The starting design is a helical minibinder of 67 residues, set against coenzyme A pyrophosphatase from Vibrio. All structures and binding changes described here come from computation, and none was observed in an experiment.

Starting binder: GFSEEVREILKAIFEEISEEFNGLDPREVAESFSRKDWRELMRILRRFFGVDIDEDELRELLRELFR

Target, possibly one domain of the enzyme: MIHKWVFYKSNSEANTLFELNKNNLIQKFQFQQPVKYHVESTKRVSALAQRPLRKASVLVGFIERPHGLSVVLTKRAKHLKHHPGQISFPGGKYEKSDPSILFTAVRETQEEVGIAPEHIEIFGQMPELTTVSHFSVTPVLAFINPNHSKSIDPNEVDEAFEMPVSYMLDKKQLHSYLFTVNKDHHRVFALPYKNHFIWGMTAQIIHAMQQHIMINN

Predicted complex (target, then binder):
Amino acid sequence: MIHKWVFYKSNSEANTLFELNKNNLIQKFQFQQPVKYHVESTKRVSALAQRPLRKASVLVGFIERPHGLSVVLTKRAKHLKHHPGQISFPGGKYEKSDPSILFTAVRETQEEVGIAPEHIEIFGQMPELTTVSHFSVTPVLAFINPNHSKSIDPNEVDEAFEMPVSYMLDKKQLHSYLFTVNKDHHRVFALPYKNHFIWGMTAQIIHAMQQHIMINN
Amino acid sequence: GFSEEVREILKAIFEEISEEFNGLDPREVAESFSRKDWRELMRILRRFFGVDIDEDELRELLRELFR
Repeated sequence: MIHKWVFYKSNSEANTLFELNKNNLIQKFQFQQPVKYHVESTKRVSALAQRPLRKASVLVGFIERPHGLSVVLTKRAKHLKHHPGQISFPGGKYEKSDPSILFTAVRETQEEVGIAPEHIEIFGQMPELTTVSHFSVTPVLAFINPNHSKSIDPNEVDEAFEMPVSYMLDKKQLHSYLFTVNKDHHRVFALPYKNHFIWGMTAQIIHAMQQHIMINN
Repeated sequence: GFSEEVREILKAIFEEISEEFNGLDPREVAESFSRKDWRELMRILRRFFGVDIDEDELRELLRELFR
């Protein structure tokens, strides 16, 4: 039995159940206003963008499952020097041999989680996001064939898992924390999923998707 | 003591905040925190890691982490 997730429209419109599927998702990102990131989470990072930035991309990979869409996430291997155990979309640094930043996301997904490129269908991207680590990160939007195989690289990831899109886009699950230093604000978003603490850039991307999809139902 | 996971997350949060504010020393970031900022950090620890820690304990832990 296949069940579809439904989403609630805003109070300014009829209370209509909204079903998110592959076609609705494509329309939201191809024919709607551009995705925007929260100002308080990007304010100081914009000043960092004055310097040459290294390029990177991540794959927001959507998988059709009997119970609705899911997304693929990884847990960074605990032995790595930087950001051990952090939850992120598969991805990594642009390399000179990559023909595009879109290809970077596909290549890194294969390297980290073993999903073959022929199972990945790119349908869009979100605007670049500058990180405190001096990267310009492009979230690449793709569908992943549900019949794909995964094989993680334990040198890079401890775990690959799927999170239901209905959970990811549920605003009640996303938490926001505001820090003030020297009269400037920085907002941290965080999402609990099972035993995972999803925060930082990953949660910023999720927040932006929540706003984009829910506002334009 | 607190688990290694909690220690790593605190280090990561403070390093991100430090970088957001022109690379301020994490100890200077902590000195800038109002009571509200400490409460936000305590809320993260409680909600995501099940840790109840008061502000004095948290300040001491952070001093240990960023000696």

Two binder helices make most of the contacts. In helix 1, Ile9, Ala12 and Ile13 cover the target's Phe197 and Trp199, while Glu16 hydrogen-bonds to the target's His186. Helix 3 lies along the target strand bearing His175, Tyr177 and Phe179, and the binder's Lys36, Asp37 and Glu40 hydrogen-bond to that strand's backbone. Binder Phe21, in the loop after helix 1, rests near target Val181.

## Step 1: E8N and F48H

Does the variant with E8N and F48H hold the target more tightly than the start? Seemingly yes: it is predicted to bind better and becomes the current lead.

In helix 3, His48 keeps the old phenylalanine's contacts with target His175, Tyr177, Pro192 and Phe197, gives up Ala190 and Leu191, and adds a hydrogen bond to Tyr177. A polar ring may suit this partly polar patch. Binder residue 8 only grazes target Pro84 either way, though the two effects cannot be separated.

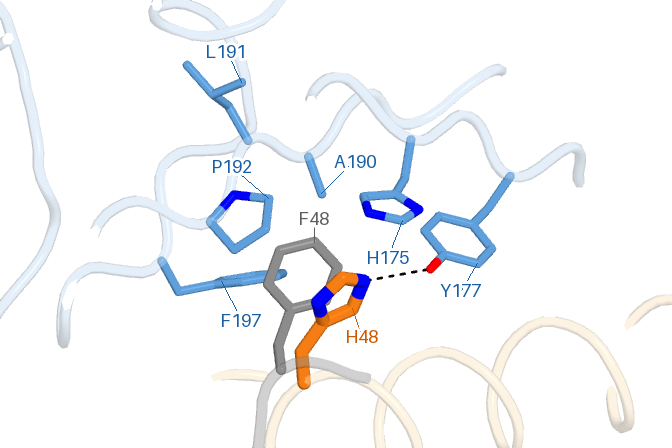
F48H beside target His175, Tyr177, Pro192 and Phe197, with the old side chain gray, the new one orange and target residues blue. In every panel, a dashed line is a polar contact in that particular model; only those that persist from model to model count as bonds in the text.

## Step 2: K36I, D37Y and R43D

What do K36I, D37Y and R43D do to the strength of the complex? They are predicted to weaken it greatly and are dropped.

In the current lead, binder Lys36 and Asp37 hydrogen-bond to the backbone of target Leu178 and Thr180, and binder Arg43 lies against target Tyr177. Replacing them may disrupt how helix 3 meets the strand, but the variant cannot be placed reliably, so its contacts are unknown.

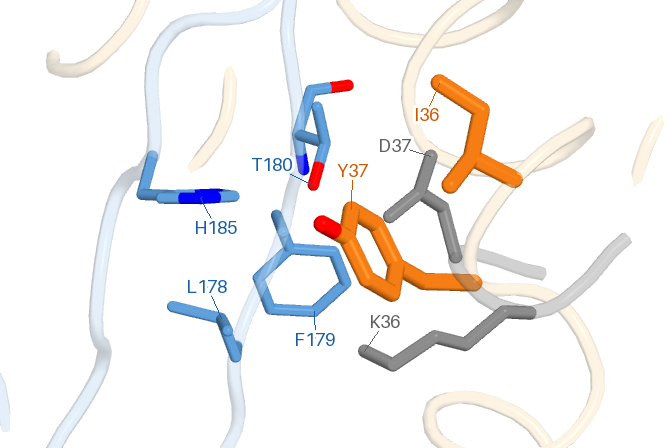
D37Y and K36I, overlaid on the earlier pose, near target Leu178, Phe179 and Thr180.

## Step 3: I44L

Is it true that the I44L variant and the current lead bind about equally? No, the variant is predicted to bind better, and it takes over as the current lead.

In helix 3, Ile44 touches target Tyr177 and Phe179, whereas leucine touches only Tyr177. Binder Arg43 gains a hydrogen bond to the backbone of target Ser176, and binder Lys36 loses its bond to target Leu178. Leucine branches farther from the backbone and favors helices, so it may seat this helix better.

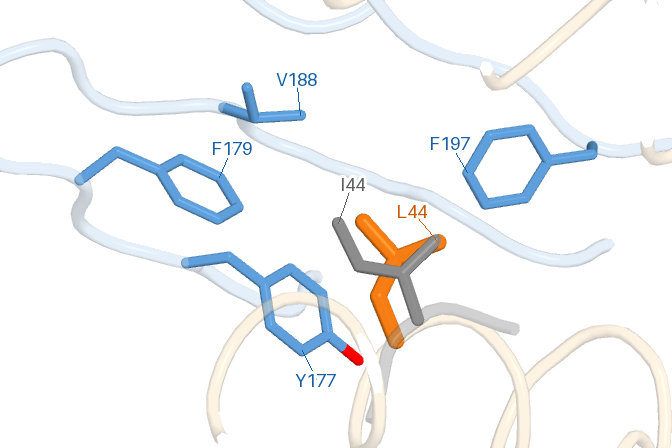
I44L among target Tyr177, Phe179, Val188 and Phe197.

## Step 4: F21Y, D37I and L44I

Would F21Y, D37I and L44I make the binder better? Probably not; predicted binding is far worse, and the current lead stays.

Binder Ile37 touches target Phe179, Thr180 and Val181 but lacks aspartate's hydrogen bond to the Thr180 backbone. The binder shifts, and its residue 21, formerly against target Val181 and Asp184, has no lasting partner. L44I also reverses the previous gain, so any of the three could contribute.

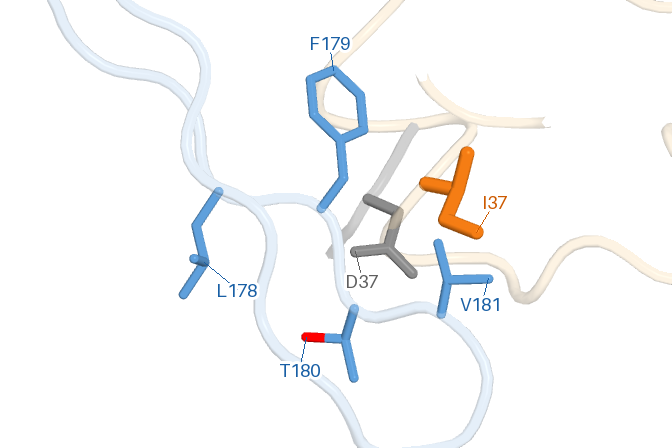
D37I beside target Phe179, Thr180 and Val181.

## Step 5: D37F and E40M

Does the variant with D37F and E40M hold on more tightly? Seemingly not; its predicted grip loosens sharply, and neither edit is kept.

The two original carboxylates in helix 3 hydrogen-bond to the backbone of target Thr180 and Leu178. Nonpolar side chains are poor partners for backbone amides, which may explain the loss, although no dependable model of this complex emerges.

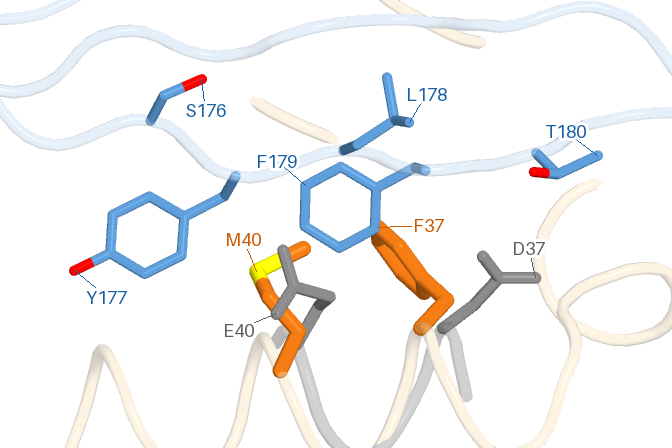
E40M and D37F, overlaid on the earlier pose, along target Ser176 to Thr180.

## Step 6: A12D

What does A12D do to the strength of the complex? Nothing notable is predicted, so alanine stays.

In helix 1, Asp12 retains alanine's contact with target Trp199 and adds a hydrogen bond to target His83. The cost of taking water away from a carboxylate may cancel what that bond offers.

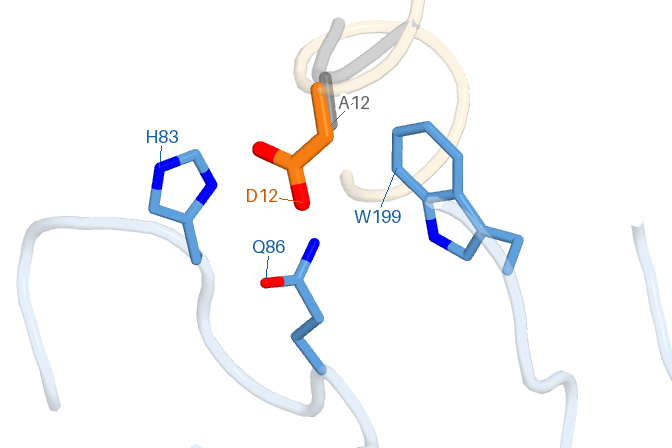
A12D near target His83, Gln86 and Trp199.

## Step 7: R47K

Do the R47K variant and the current lead bind about equally? Yes, according to the prediction, and the edit is not carried forward.

Arg47 in helix 3 rests on target His175 and hydrogen-bonds to it, while lysine merely brushes target His175 and Tyr177. That bond appears to add little, at least while the positive charge remains.

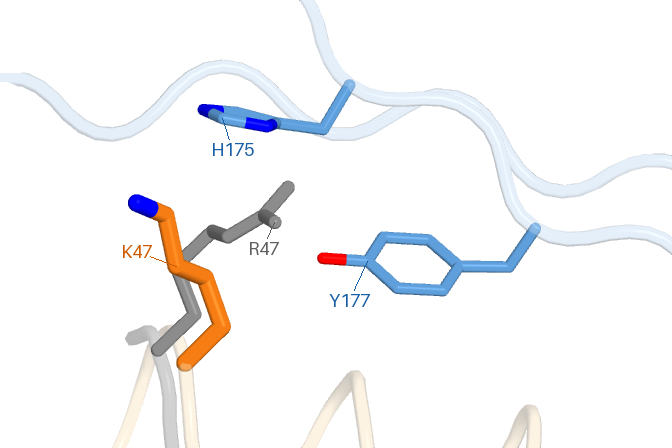
R47K next to target His175 and Tyr177.

## Step 8: F21M

Would F21M make the binder better? Probably not; computed binding looks unchanged, and phenylalanine remains.

Both side chains reach from the binder's loop to target Val181, with methionine trading target Asp184 for Asn182. A flexible hydrophobic chain can apparently stand in for the ring.

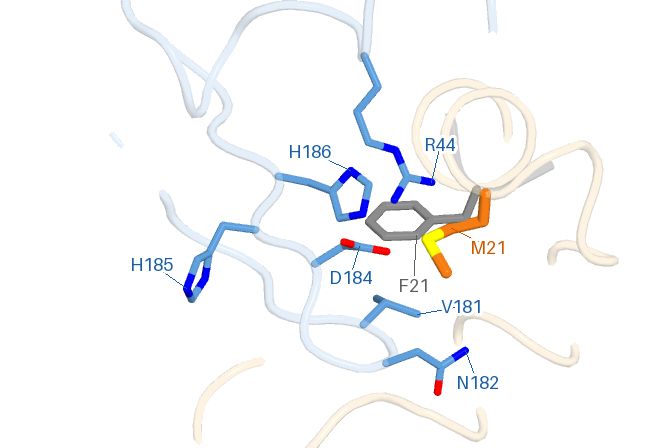
F21M near target Val181, Asn182 and Asp184.

## Step 9: I9E and I13S

Does the variant with I9E and I13S grip the target more tightly? Seemingly not; its modelled hold is far weaker, and it is discarded.

These helix 1 isoleucines cover target Phe197 and Trp199. In the variant the binder moves: Glu9 forms a salt bridge with target Lys75, and Ser13 touches target Phe197 and makes a backbone hydrogen bond to target Trp199. The polar links probably cannot repay the lost hydrophobic cover.

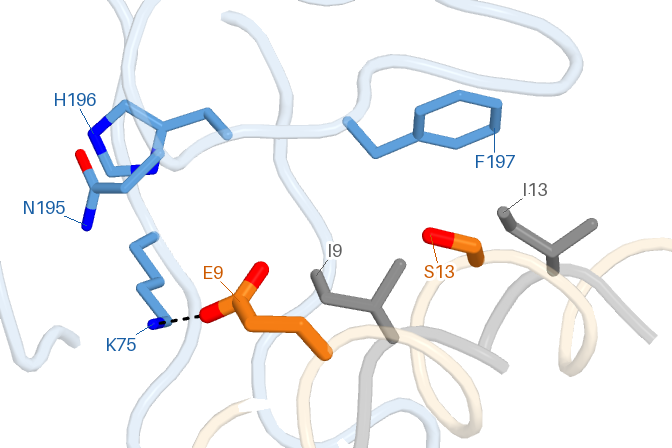
I9E and I13S, with the old binder overlaid on the new pose, near target Lys75 and Phe197.

## Step 10: I17E and E19Q

How do I17E and E19Q affect the strength of the complex? They weaken it greatly in the prediction, so the current lead stands.

In helix 1, Ile17 lies against target His186, but glutamate finds no stable contact. Binder residue 19 touches target Val132 either way. The pose changes, and binder Glu40 loses its bond to target Leu178. A charge at a hydrophobic position is a plausible cause, though neither edit is tested alone.

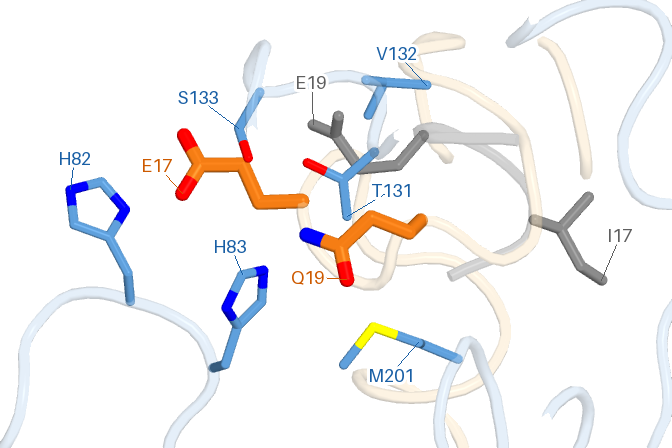
I17E and E19Q, with the old binder overlaid on the new pose, near target His83, Val132 and Met201.

## Step 11: I9L, E20I and E40A

Is it true that the variant with I9L, E20I and E40A binds about as well as the current lead? No, it is predicted to bind worse and is set aside.

Binder Leu9 still covers target Phe197 and Trp199. Binder Ile20 exchanges a hydrogen bond to target His186 for wider packing and a backbone bond to target Arg44. In helix 3, Ala40 scarcely reaches target Tyr177 and Phe179 and loses the bond to Leu178. That thinner contact may matter, but the edits are confounded.

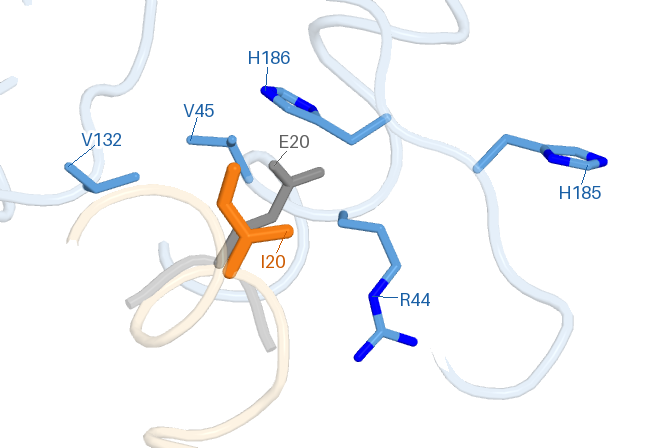
E20I among target Arg44, Val45, Val132 and His186.

## Step 12: A12D and D56A

Would A12D with D56A improve the binder? Probably not; expected binding is about the same, and neither is adopted.

Binder Asp12 again keeps target Trp199 and gains a hydrogen bond to target His83. Residue 56, in helix 4, has no persistent target contact before or after, consistent with a result like that of A12D alone.

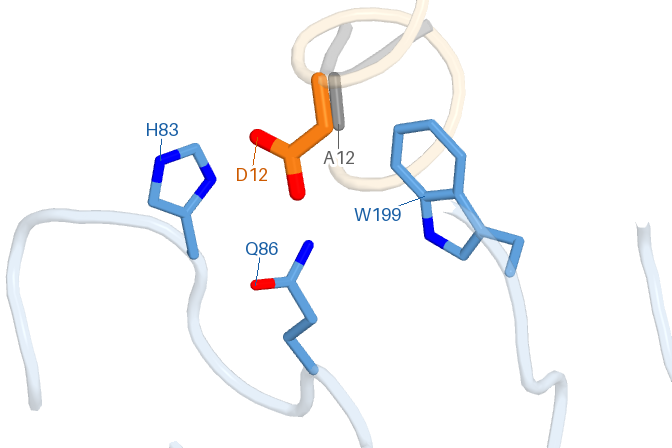
A12D beside target His83, Gln86 and Trp199.

## Step 13: I13F and F21Y

Does the variant with I13F and F21Y hold the target more tightly? Seemingly not; its predicted grip stays similar, and the current lead is unchanged.

Binder Phe13 extends beyond target Trp199 to Phe179 and Val188. Binder Tyr21 keeps target Val181 and Asp184 and adds Arg44. Meanwhile, the binder's Glu16 and Glu20 lose packing against target His186, perhaps offsetting the gains. Tyrosine, also present in step 4, thus seems tolerable in this setting.

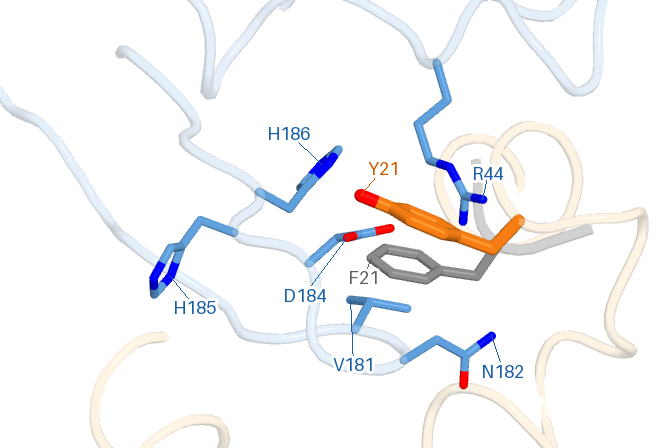
F21Y near target Arg44, Val181 and Asp184.

## Step 14: I9F, I17L and E20A

What do I9F, I17L and E20A do to the strength of the complex? They are predicted to strengthen it, and all three enter the current lead.

In helix 1, Phe9 puts a ring where isoleucine met target Phe197 and Trp199. Binder Leu17 reaches target Phe179 as well as His186. Binder Ala20 still touches His186 but swaps the hydrogen bond there for a backbone bond to target Arg44. Binder Ile13 also gains target Phe179 and Val188, suggesting a snugger helix overall, though no single edit can take the credit.

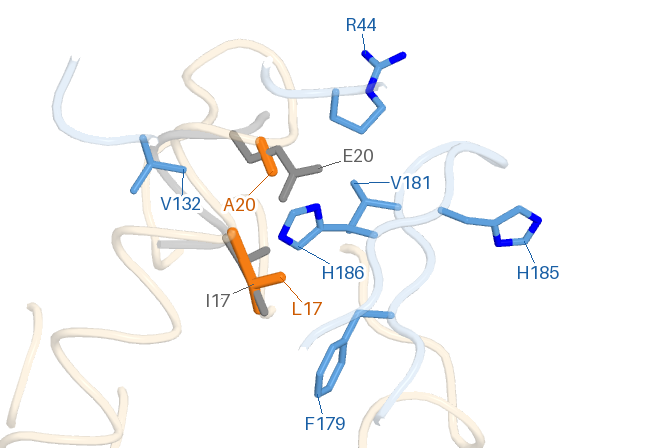
E20A and I17L near target Arg44, Phe179 and His186.

## Step 15: E40T

Do the E40T variant and the current lead bind about equally? Yes, they are predicted to, and glutamate stays.

Threonine keeps helix 3 against target Tyr177 and Phe179 without the hydrogen bond to Leu178. Binder Arg43 also lets go of target Ser176 and Tyr177. Taken with step 11, this hints that packing at binder position 40 matters more than its hydrogen bond.

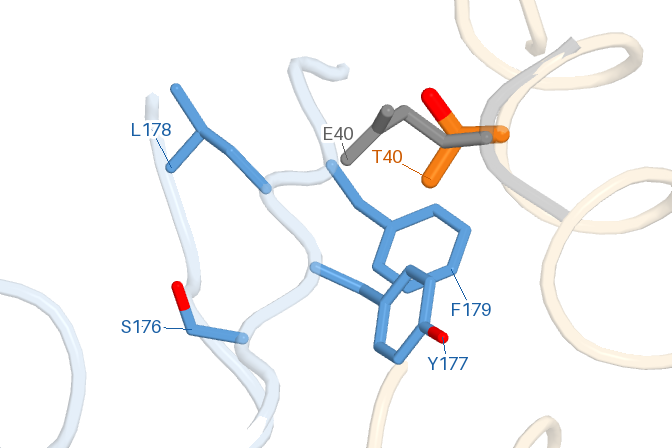
E40T along target Ser176, Tyr177, Leu178 and Phe179.

## Step 16: N8F, L24W and R43F

Would N8F, L24W and R43F make the binder better? Probably not; modelled binding looks worse, and all are dropped.

Phe8 in helix 1 and Trp24 in a binder loop turn glancing contacts into packing, the first with target Pro84 and the second with target Val181 and Asn182. Binder Phe43, however, loses the bond to target Ser176 and hardly meets Tyr177, and binder Ser32 loses target Val181. Since step 15 tolerates similar losses at position 43, the change around Val181 may matter, but this is uncertain.

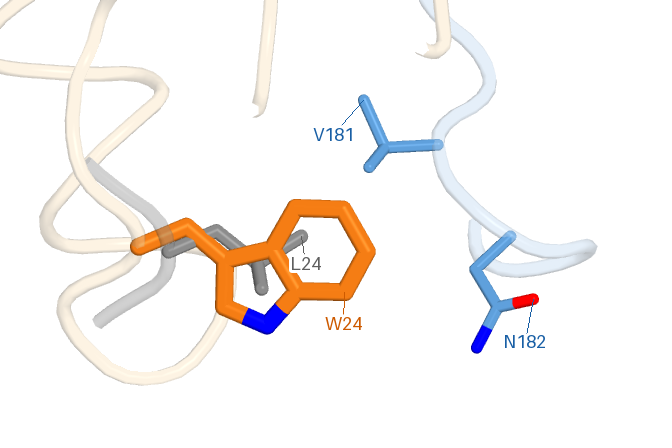
L24W beside target Val181 and Asn182.

## Step 17: S32A

Does the S32A variant hold on more tightly? Seemingly not; its predicted grip is far looser, and serine is retained.

Ser32, in helix 2, sits against target Val181, while the alanine variant yields no trustworthy placement. That contact does not explain so large an effect from removing a hydroxyl.

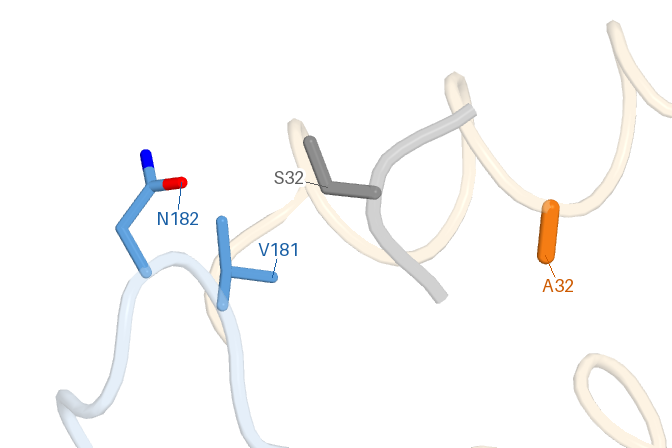
S32A, overlaid on the earlier pose, near target Val181 and Asn182.

## What this target wants

The best design comes from step 14. It carries E8N, I9F, I17L, E20A, I44L and F48H, has a confidently modelled interface, and is predicted to bind far better than the start.

Final binder: GFSEEVRNFLKAIFEELSEAFNGLDPREVAESFSRKDWRELMRLLRRHFGVDIDEDELRELLRELFR

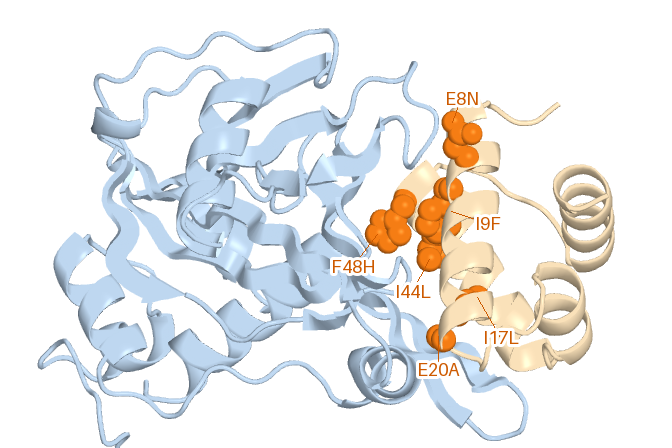
The final complex, with the target pale blue, the binder pale orange and side chains that differ from the start as orange spheres.

The predictions favor a hydrophobic face on helix 1, with Phe9, Ile13 and Leu17 covering the target's Phe179, Val188, Phe197 and Trp199, and with Ala20 fitting beside target His186. Near target Val181, they favor serine at binder position 32 and accept a large, mostly nonpolar side chain at 21.

On helix 3, they favor Leu44 and His48 against target Tyr177, Asp37 bonded to the backbone of target Thr180, and glutamate or threonine at binder position 40. Extra polar contacts at binder position 12 bring no predicted gain.

The predictions argue against removing the hydroxyl of binder Ser32. They also disfavor charged or small polar residues at binder positions 9, 13 and 17, and bulky replacements for Asp37, although those warnings rest on combined edits.